# Mutations in an antibody Fv against a DUF433 protein

The target was a bacterial DUF433 domain-containing protein.

Target sequence: MTFTRITIDPVVCTGKPCIRGLRFPVARLLGLLAAGETRESVLNDYPYLEREDIDEALRYAAFLAEDEAVELHPSVPAK

Starting Fv, numbered sequentially along each chain: VH: QVQLVQSGAEVKKPGSSVKVSCKASGYTFTDYNMHWVRQAPGQGLEWIGVISPGLGATAYNQKFKGRATITADKSTSTAYMELSSLRSEDTAVYYCAREEEIDEYYYISLGVWGQGTLVTVSS VL: QIQLTQSPSSLSASVGDRVTITCSASSSEGLLYWYQQKPGKAPKAWIYKASKLQSGVPSRFSGSGSGTDYTLTISSLQPEDFATYYCQQDYRRDWTFGGGTKVEIK

Predicted structure:
Amino acid sequence: MTFTRITIDPVVCTGKPCIRGLRFPVARLLGLLAAGETRESVLNDYPYLEREDIDEALRYAAFLAEDEAVELHPSVPAK
Amino acid sequence: QVQLVQSGAEVKKPGSSVKVSCKASGYTFTDYNMHWVRQAPGQGLEWIGVISPGLGATAYNQKFKGRATITADKSTSTAYMELSSLRSEDTAVYYCAREEEIDEYYYISLGVWGQGTLVTVSS
Amino acid sequence: QIQLTQSPSSLSASVGDRVTITCSASSSEGLLYWYQQKPGKAPKAWIYKASKLQSGVPSRFSGSGSGTDYTLTISSLQPEDFATYYCQQDYRRDWTFGGGTKVEIK
């Protein structure tokens, strides 16, 4: 699995995964979507983002969720 | 409480070097990037560079490449900025400043600043 | 390298006046921030994401703009607003400050 739009640079946002070397963490993008923002509203609010950035961020999150399933709280249904 | 305490004022001759320290307390030193910013008397702010203390990775304003060296000592929670080949125009107050995350969307500003260190370069 | 051009470099205004300062950026891919600095003190983070006020910043302050052109506005200038205001942008690894705008009270 290759993520060409996701960068990790220690001096950019403390090494959080970011979009294309920009100071825009993947976690911010996912948090906006989780709060109810649509893909279209995110792209309007942040015109320097591209649709492919959102798609790859979601694929990256899916990849991490598969690898870290043991961290889920046991009393909450798995998401 | 988060604090950044810098070393004291220095008077230097042209051609020499200065090393300013910034001792961090009240947080996990390796979790936040640290910046160095200077301000000449009556002038604006000038970014020098940044360090990620956990990995030692750095980036510099190109104006200072070759003269500025930013380091960190994890064991003492202290960042350092060394400027070599000093000139009179390097006379300035030198600040360390820590990145701070704002709100749940991880916007980042320089939210915590040291008190500043005056470096005077005079012949 | 990002360049930020602030205008004006200084201005004088009376208490109660509306004050507007500008910042032009050489790149549209960074986020724009504002800092306030009073004489003899370290700068304070003031506005983030071009228009969002930091905690404790009075509501008479506002920021606007996108892309490369940004403004900071004080709707009714107060004596405590005497300070120098800096815009700042981070683009990838680089951080850049504008030259500053000194606001003086008549």

Nothing here was measured; every structure and every effect on binding was predicted.

## 1. Heavy p.Thr58Ala

In predicted binding, the heavy p.Thr58Ala mutant was essentially unchanged. Thr58, in CDR-H2, had only grazed target Val11, so there was probably little to lose, although the mutant's pose was uncertain. The starting design remained the incumbent, the best design so far.

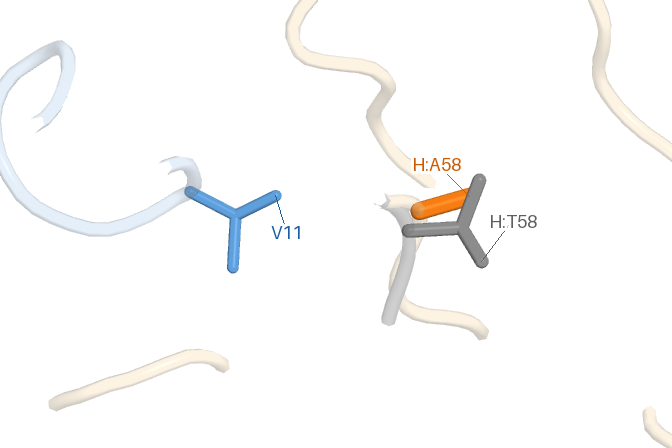
Heavy p.Thr58Ala beside target Val11, with the old side chain in gray, the new in orange and the target in blue. Only one of the repeated predictions is pictured each time, with dashes for its possible hydrogen bonds; the text follows the consensus of the predictions, so the two can differ.

## 2. Heavy p.Tyr106Lys + p.Tyr107Phe + light p.Arg92Gly + p.Arg93Leu

This combination weakened predicted binding and was discarded. In CDR-H3, heavy Tyr106 had lain against target Ala27 and Arg28, while heavy Tyr107 hydrogen-bonded to target Tyr46. In CDR-L3, light Arg92 had bonded to the backbone of target Arg20, and light Arg93 had formed a salt bridge with target Asp9. No reliable pose emerged, and no single mutation could be blamed.

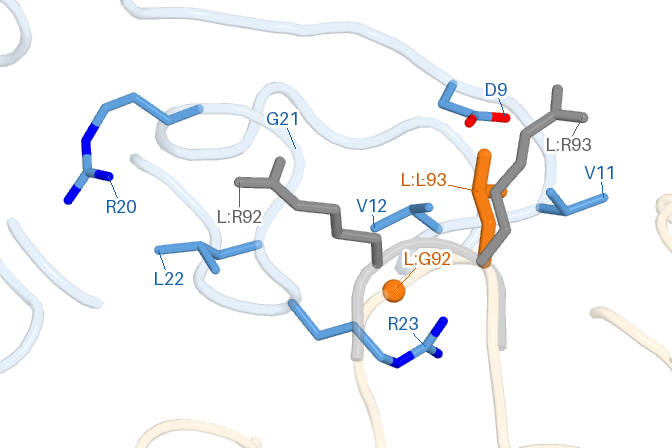
Light p.Arg92Gly + p.Arg93Leu, overlaid on the incumbent's pose, near target Asp9, Val11 and Arg20.

## 3. Heavy p.Thr58Arg + p.Tyr106Asn + p.Tyr107Glu + light p.Arg93Tyr

Introducing these mutations decreased predicted affinity, and the incumbent stood. They removed the heavy-chain rings beside target Arg28 and the light-chain charge facing target Asp9. Either loss, or the bulky new heavy Arg58, might have mattered, but the mutant could not be placed reliably.

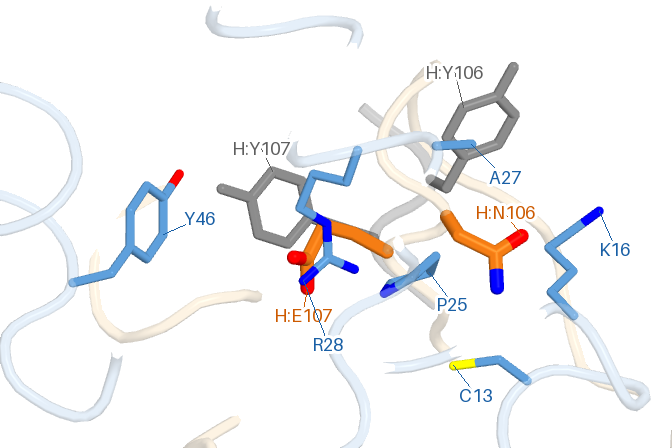
Heavy p.Tyr106Asn + p.Tyr107Glu, overlaid on the incumbent's pose, near target Ala27, Arg28 and Tyr46.

## 4. Light p.Arg93Tyr

In modelled binding, the light p.Arg93Tyr mutant was impaired, and it was dropped. The arginine had paired with target Asp9 while resting against target Val11. Tyrosine offers packing surface but no positive charge, so the missing salt bridge was a likely cause, though the new contacts were unresolved.

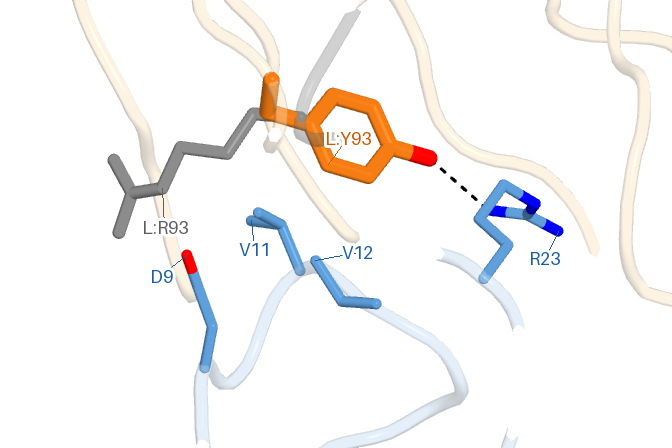
Light p.Arg93Tyr with target Asp9, Val11, Val12 and Arg23.

## 5. Heavy p.Ala57Ser + p.Glu101Tyr + p.Tyr105Trp + light p.Arg93Trp

These mutations weakened computed binding and were not kept. Heavy Ala57 (CDR-H2) had touched target Pro10, and heavy Tyr105 (CDR-H3) target Arg28 and Leu32. Neutral aromatics replaced heavy Glu101 and light Arg93, the salt-bridge partners of target Lys16 and Asp9. Lost charge pairing was a plausible explanation, with no dependable pose to support it.

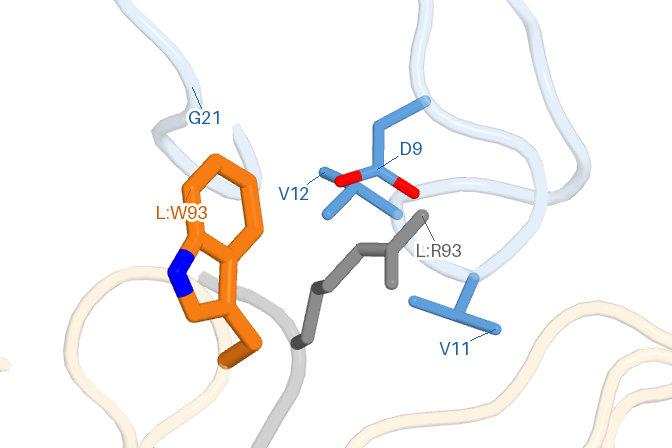
Light p.Arg93Trp with target Asp9, Val11, Val12 and Gly21.

## 6. Heavy p.Ile108Phe

Introducing heavy p.Ile108Phe increased predicted affinity, and the mutant became the incumbent. Like isoleucine, phenylalanine at this CDR-H3 position lay against target Cys13, and heavy Tyr106 gained a contact with target Pro25. The broader ring may have filled the space better and helped settle the loop.

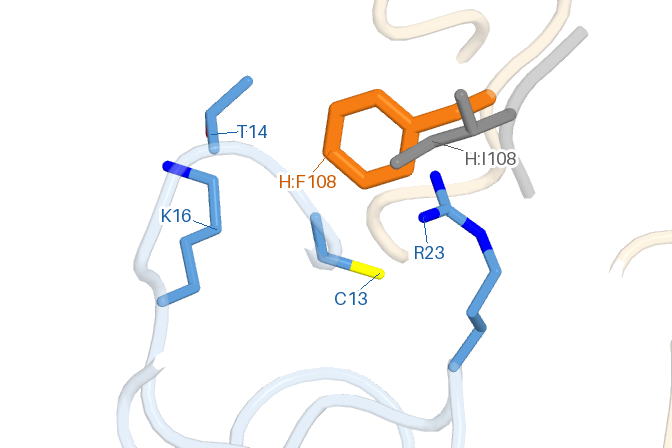
Heavy p.Ile108Phe with target Cys13, Thr14, Lys16 and Arg23.

## 7. Light p.Tyr91Phe

Predicted binding of the light p.Tyr91Phe mutant was about the same, so the incumbent stayed. Either ring at this CDR-L3 position met target Leu22, suggesting that the hydroxyl was dispensable. The hydrogen bond from heavy Tyr107 to target Tyr46 also disappeared, at no evident cost.

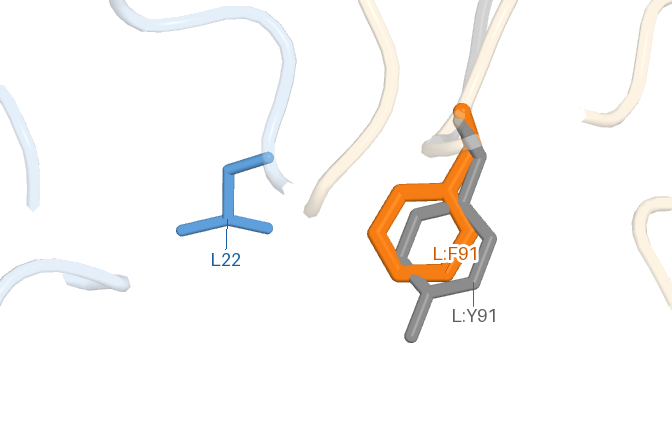
Light p.Tyr91Phe beside target Leu22.

## 8. Heavy p.Ser52Gly + p.Thr58Ser + p.Tyr107Leu + light p.Arg93Tyr

This set greatly weakened predicted binding and was rejected. Heavy Ser52 (CDR-H2) had sat against target Pro10, heavy Thr58 near target Val11, and heavy Tyr107 against target Arg28. The mutant had no trustworthy pose. Light p.Arg93Tyr, already harmful alone, probably contributed, but the share of the others was unknown.

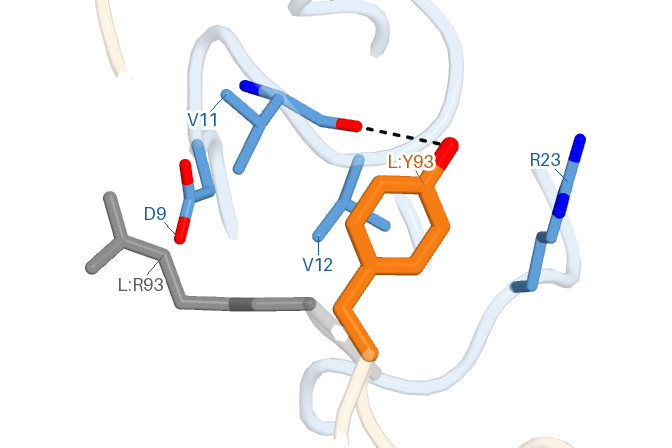
Light p.Arg93Tyr near target Asp9, Val11, Val12 and Arg23.

## 9. Heavy p.Ser52Lys

Introducing heavy p.Ser52Lys lowered expected affinity, leaving the incumbent in place. The small serine had fitted against target Pro10. A long, charged lysine may have been hard to accommodate beside that nonpolar ring, although the modelled complex was too uncertain to show this.

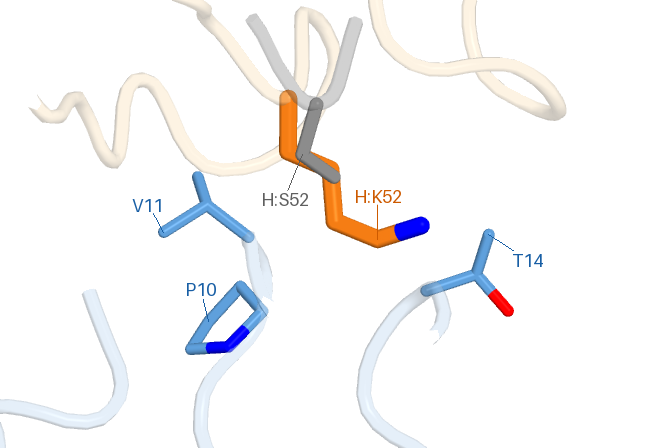
Heavy p.Ser52Lys with target Pro10, Val11 and Thr14.

## 10. Heavy p.Ser52Val + p.Tyr106Asp + p.Tyr107Ser + light p.Glu29Val

In computed binding, this mutant was severely impaired, and it was set aside. Short polar residues replaced the heavy-chain tyrosines that had covered target Lys16, Pro25, Ala27 and Arg28. A branched valine replaced heavy Ser52 beside target Pro10, while light Glu29 (CDR-L1) had merely brushed target Tyr48. The new contacts were undetermined, and the effects could not be separated.

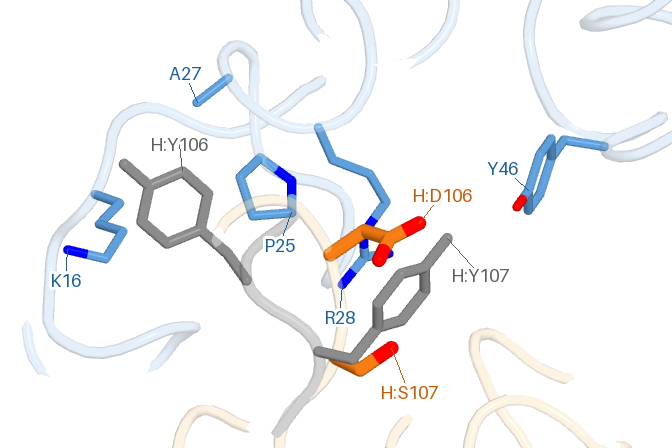
Heavy p.Tyr106Asp + p.Tyr107Ser, overlaid on the incumbent's pose, near target Pro25, Arg28 and Tyr46.

## 11. Light p.Arg93Tyr

Light p.Arg93Tyr, now made alongside heavy Phe108, sharply weakened predicted binding. It again removed the charge paired with target Asp9 and left no credible pose. The recurrence in a second background suggested that this salt bridge was an anchor, and the incumbent kept its arginine.

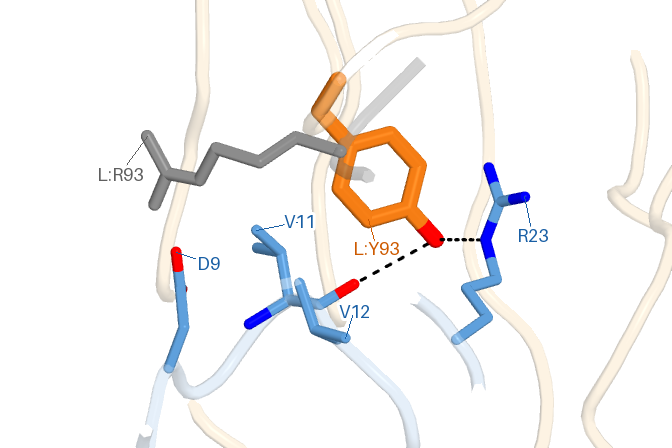
Light p.Arg93Tyr among target Asp9, Val11, Val12 and Arg23.

## 12. Heavy p.Tyr106Gly

Introducing heavy p.Tyr106Gly raised predicted affinity and produced a new incumbent. The tyrosine had contacted target Lys16, Pro25 and Ala27, with a backbone hydrogen bond to target Arg28; glycine only skimmed target Cys13 and Pro25. The contacts did not explain the gain. Glycine may have relieved strain in CDR-H3, since it allows backbone angles that other residues disfavor.

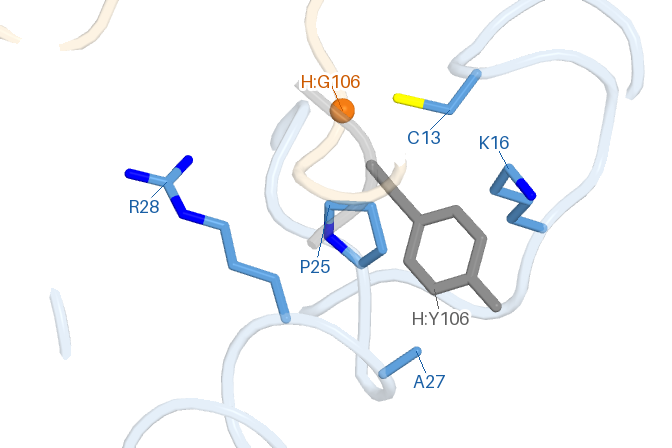
Heavy p.Tyr106Gly with target Cys13, Lys16, Pro25, Ala27 and Arg28.

## 13. Heavy p.Asn33Ser

Modelled binding of the heavy p.Asn33Ser mutant was greatly impaired, and the incumbent held. Asn33, in CDR-H1, had hydrogen-bonded to the backbone of target Pro10. Serine made only glancing contact, apparently too short to keep the bond. A like-charge approach between light Arg92 and target Arg20 also vanished, but any relief did not compensate.

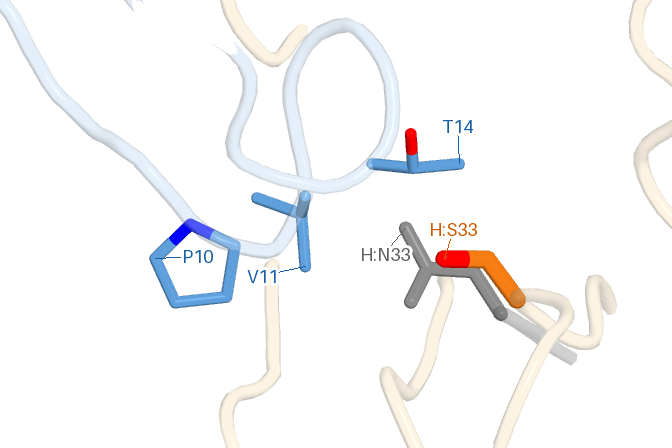
Heavy p.Asn33Ser with target Pro10, Val11 and Thr14.

## 14. Heavy p.Asn33Gln + p.Ser52Glu + p.Tyr105Trp + light p.Tyr91Arg

Together these mutations severely weakened predicted binding and were discarded. They lengthened heavy Asn33, enlarged heavy Tyr105 beside target Arg28, and put charges where heavy Ser52 and light Tyr91 had met the target's nonpolar Pro10 and Leu22. Any of these could have spoiled the fit; no convincing pose was found.

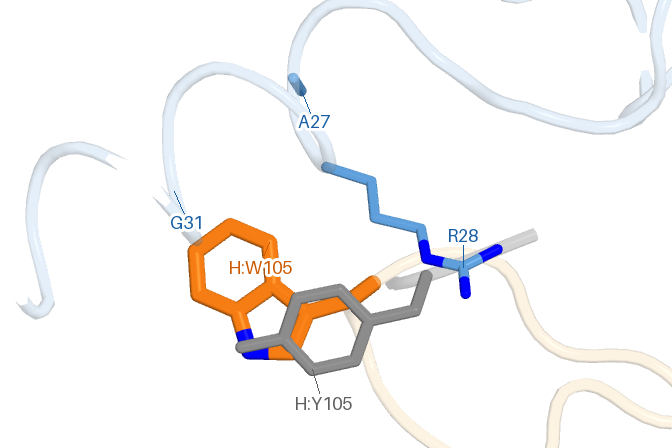
Heavy p.Tyr105Trp with target Ala27, Arg28 and Gly31.

## 15. Light p.Glu29Gln

Introducing light p.Glu29Gln left predicted affinity about the same, and the incumbent was retained. Glutamate and glutamine both leaned on target Tyr48, suggesting that their shared shape mattered more here than charge.

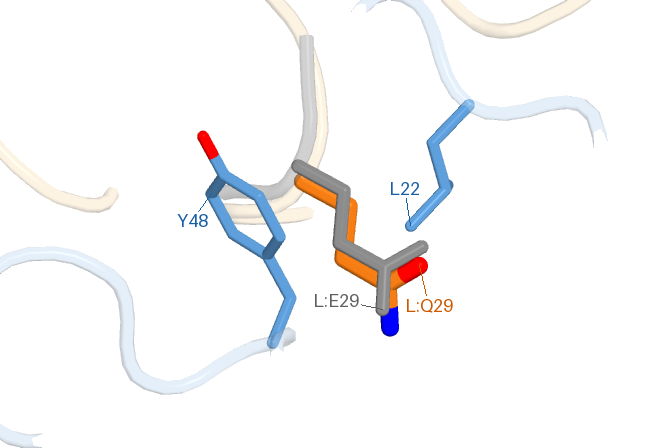
Light p.Glu29Gln with target Leu22 and Tyr48.

## 16. Heavy p.Gly54Glu + p.Leu55Tyr + p.Phe108Tyr + light p.Glu29Gln

In predicted binding, this mutant was improved, and it became the incumbent. Heavy Tyr108 preserved the ring's packing against target Cys13 and Thr14 and added hydrogen bonds to the former's backbone and to the latter. In CDR-H2, heavy Tyr55 took over the leucine's contact with target Pro10, while heavy Glu54, like glycine, made no lasting contact. Light Gln29, neutral in effect alone, stayed against target Tyr48. The new hydrogen bonds were a plausible source of the gain, but none of these heavy-chain mutations was tested separately.

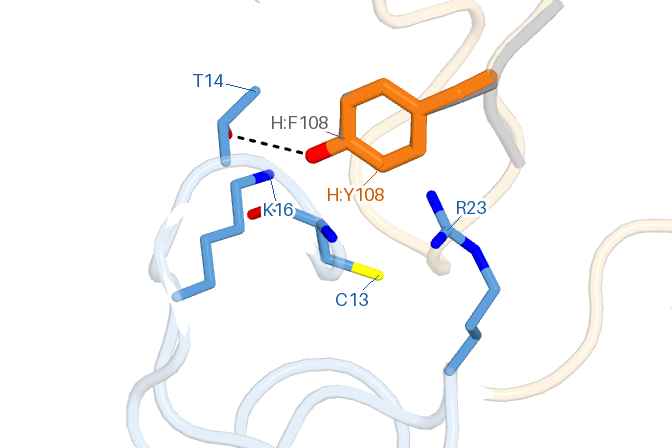
Heavy p.Phe108Tyr with target Cys13, Thr14, Lys16 and Arg23.

## The resulting design and the target's preferences

Mutant 16 was the best overall, differing from the start by heavy p.Gly54Glu + p.Leu55Tyr + p.Tyr106Gly + p.Ile108Tyr + light p.Glu29Gln. Its predicted binding was far better than the starting design's, and its interface was modelled with moderate confidence.

Final sequence: VH: QVQLVQSGAEVKKPGSSVKVSCKASGYTFTDYNMHWVRQAPGQGLEWIGVISPEYGATAYNQKFKGRATITADKSTSTAYMELSSLRSEDTAVYYCAREEEIDEYGYYSLGVWGQGTLVTVSS VL: QIQLTQSPSSLSASVGDRVTITCSASSSQGLLYWYQQKPGKAPKAWIYKASKLQSGVPSRFSGSGSGTDYTLTISSLQPEDFATYYCQQDYRRDWTFGGGTKVEIK

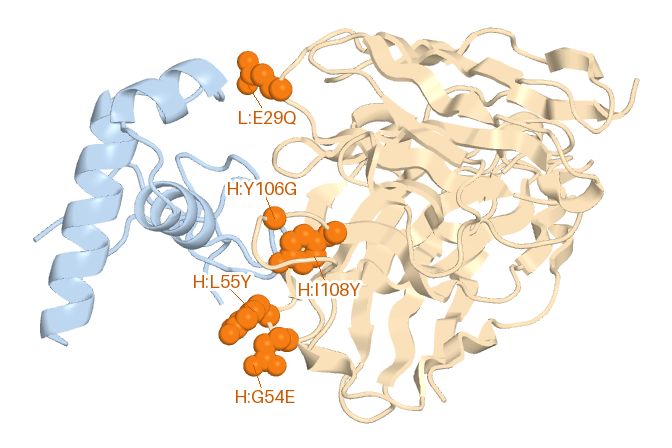
The whole final complex, with the target in pale blue, the binder in pale orange and side chains that differ from the start as orange spheres.

The predictions favored a close fit to the target loop from Asp9 to Thr14. This meant a positive light Arg93 opposite target Asp9, the amide of heavy Asn33 reaching the backbone of target Pro10, and a small heavy Ser52 beside that proline. They also favored an aromatic ring at heavy 108 against target Cys13, possibly best as tyrosine, and glycine at heavy 106.

Around this core, heavy Glu101 paired with target Lys16, light Asp90 and Trp95 held target Arg23, light Arg92 bonded to the backbone of target Arg20, and heavy Tyr105 met target Arg28, though none was probed alone. Light 91 accepted tyrosine or phenylalanine, and light 29 glutamate or glutamine. The changes the predictions most clearly disfavored were exchanging light Arg93 for a neutral aromatic, shortening heavy Asn33 and placing a long, charged side chain at heavy 52.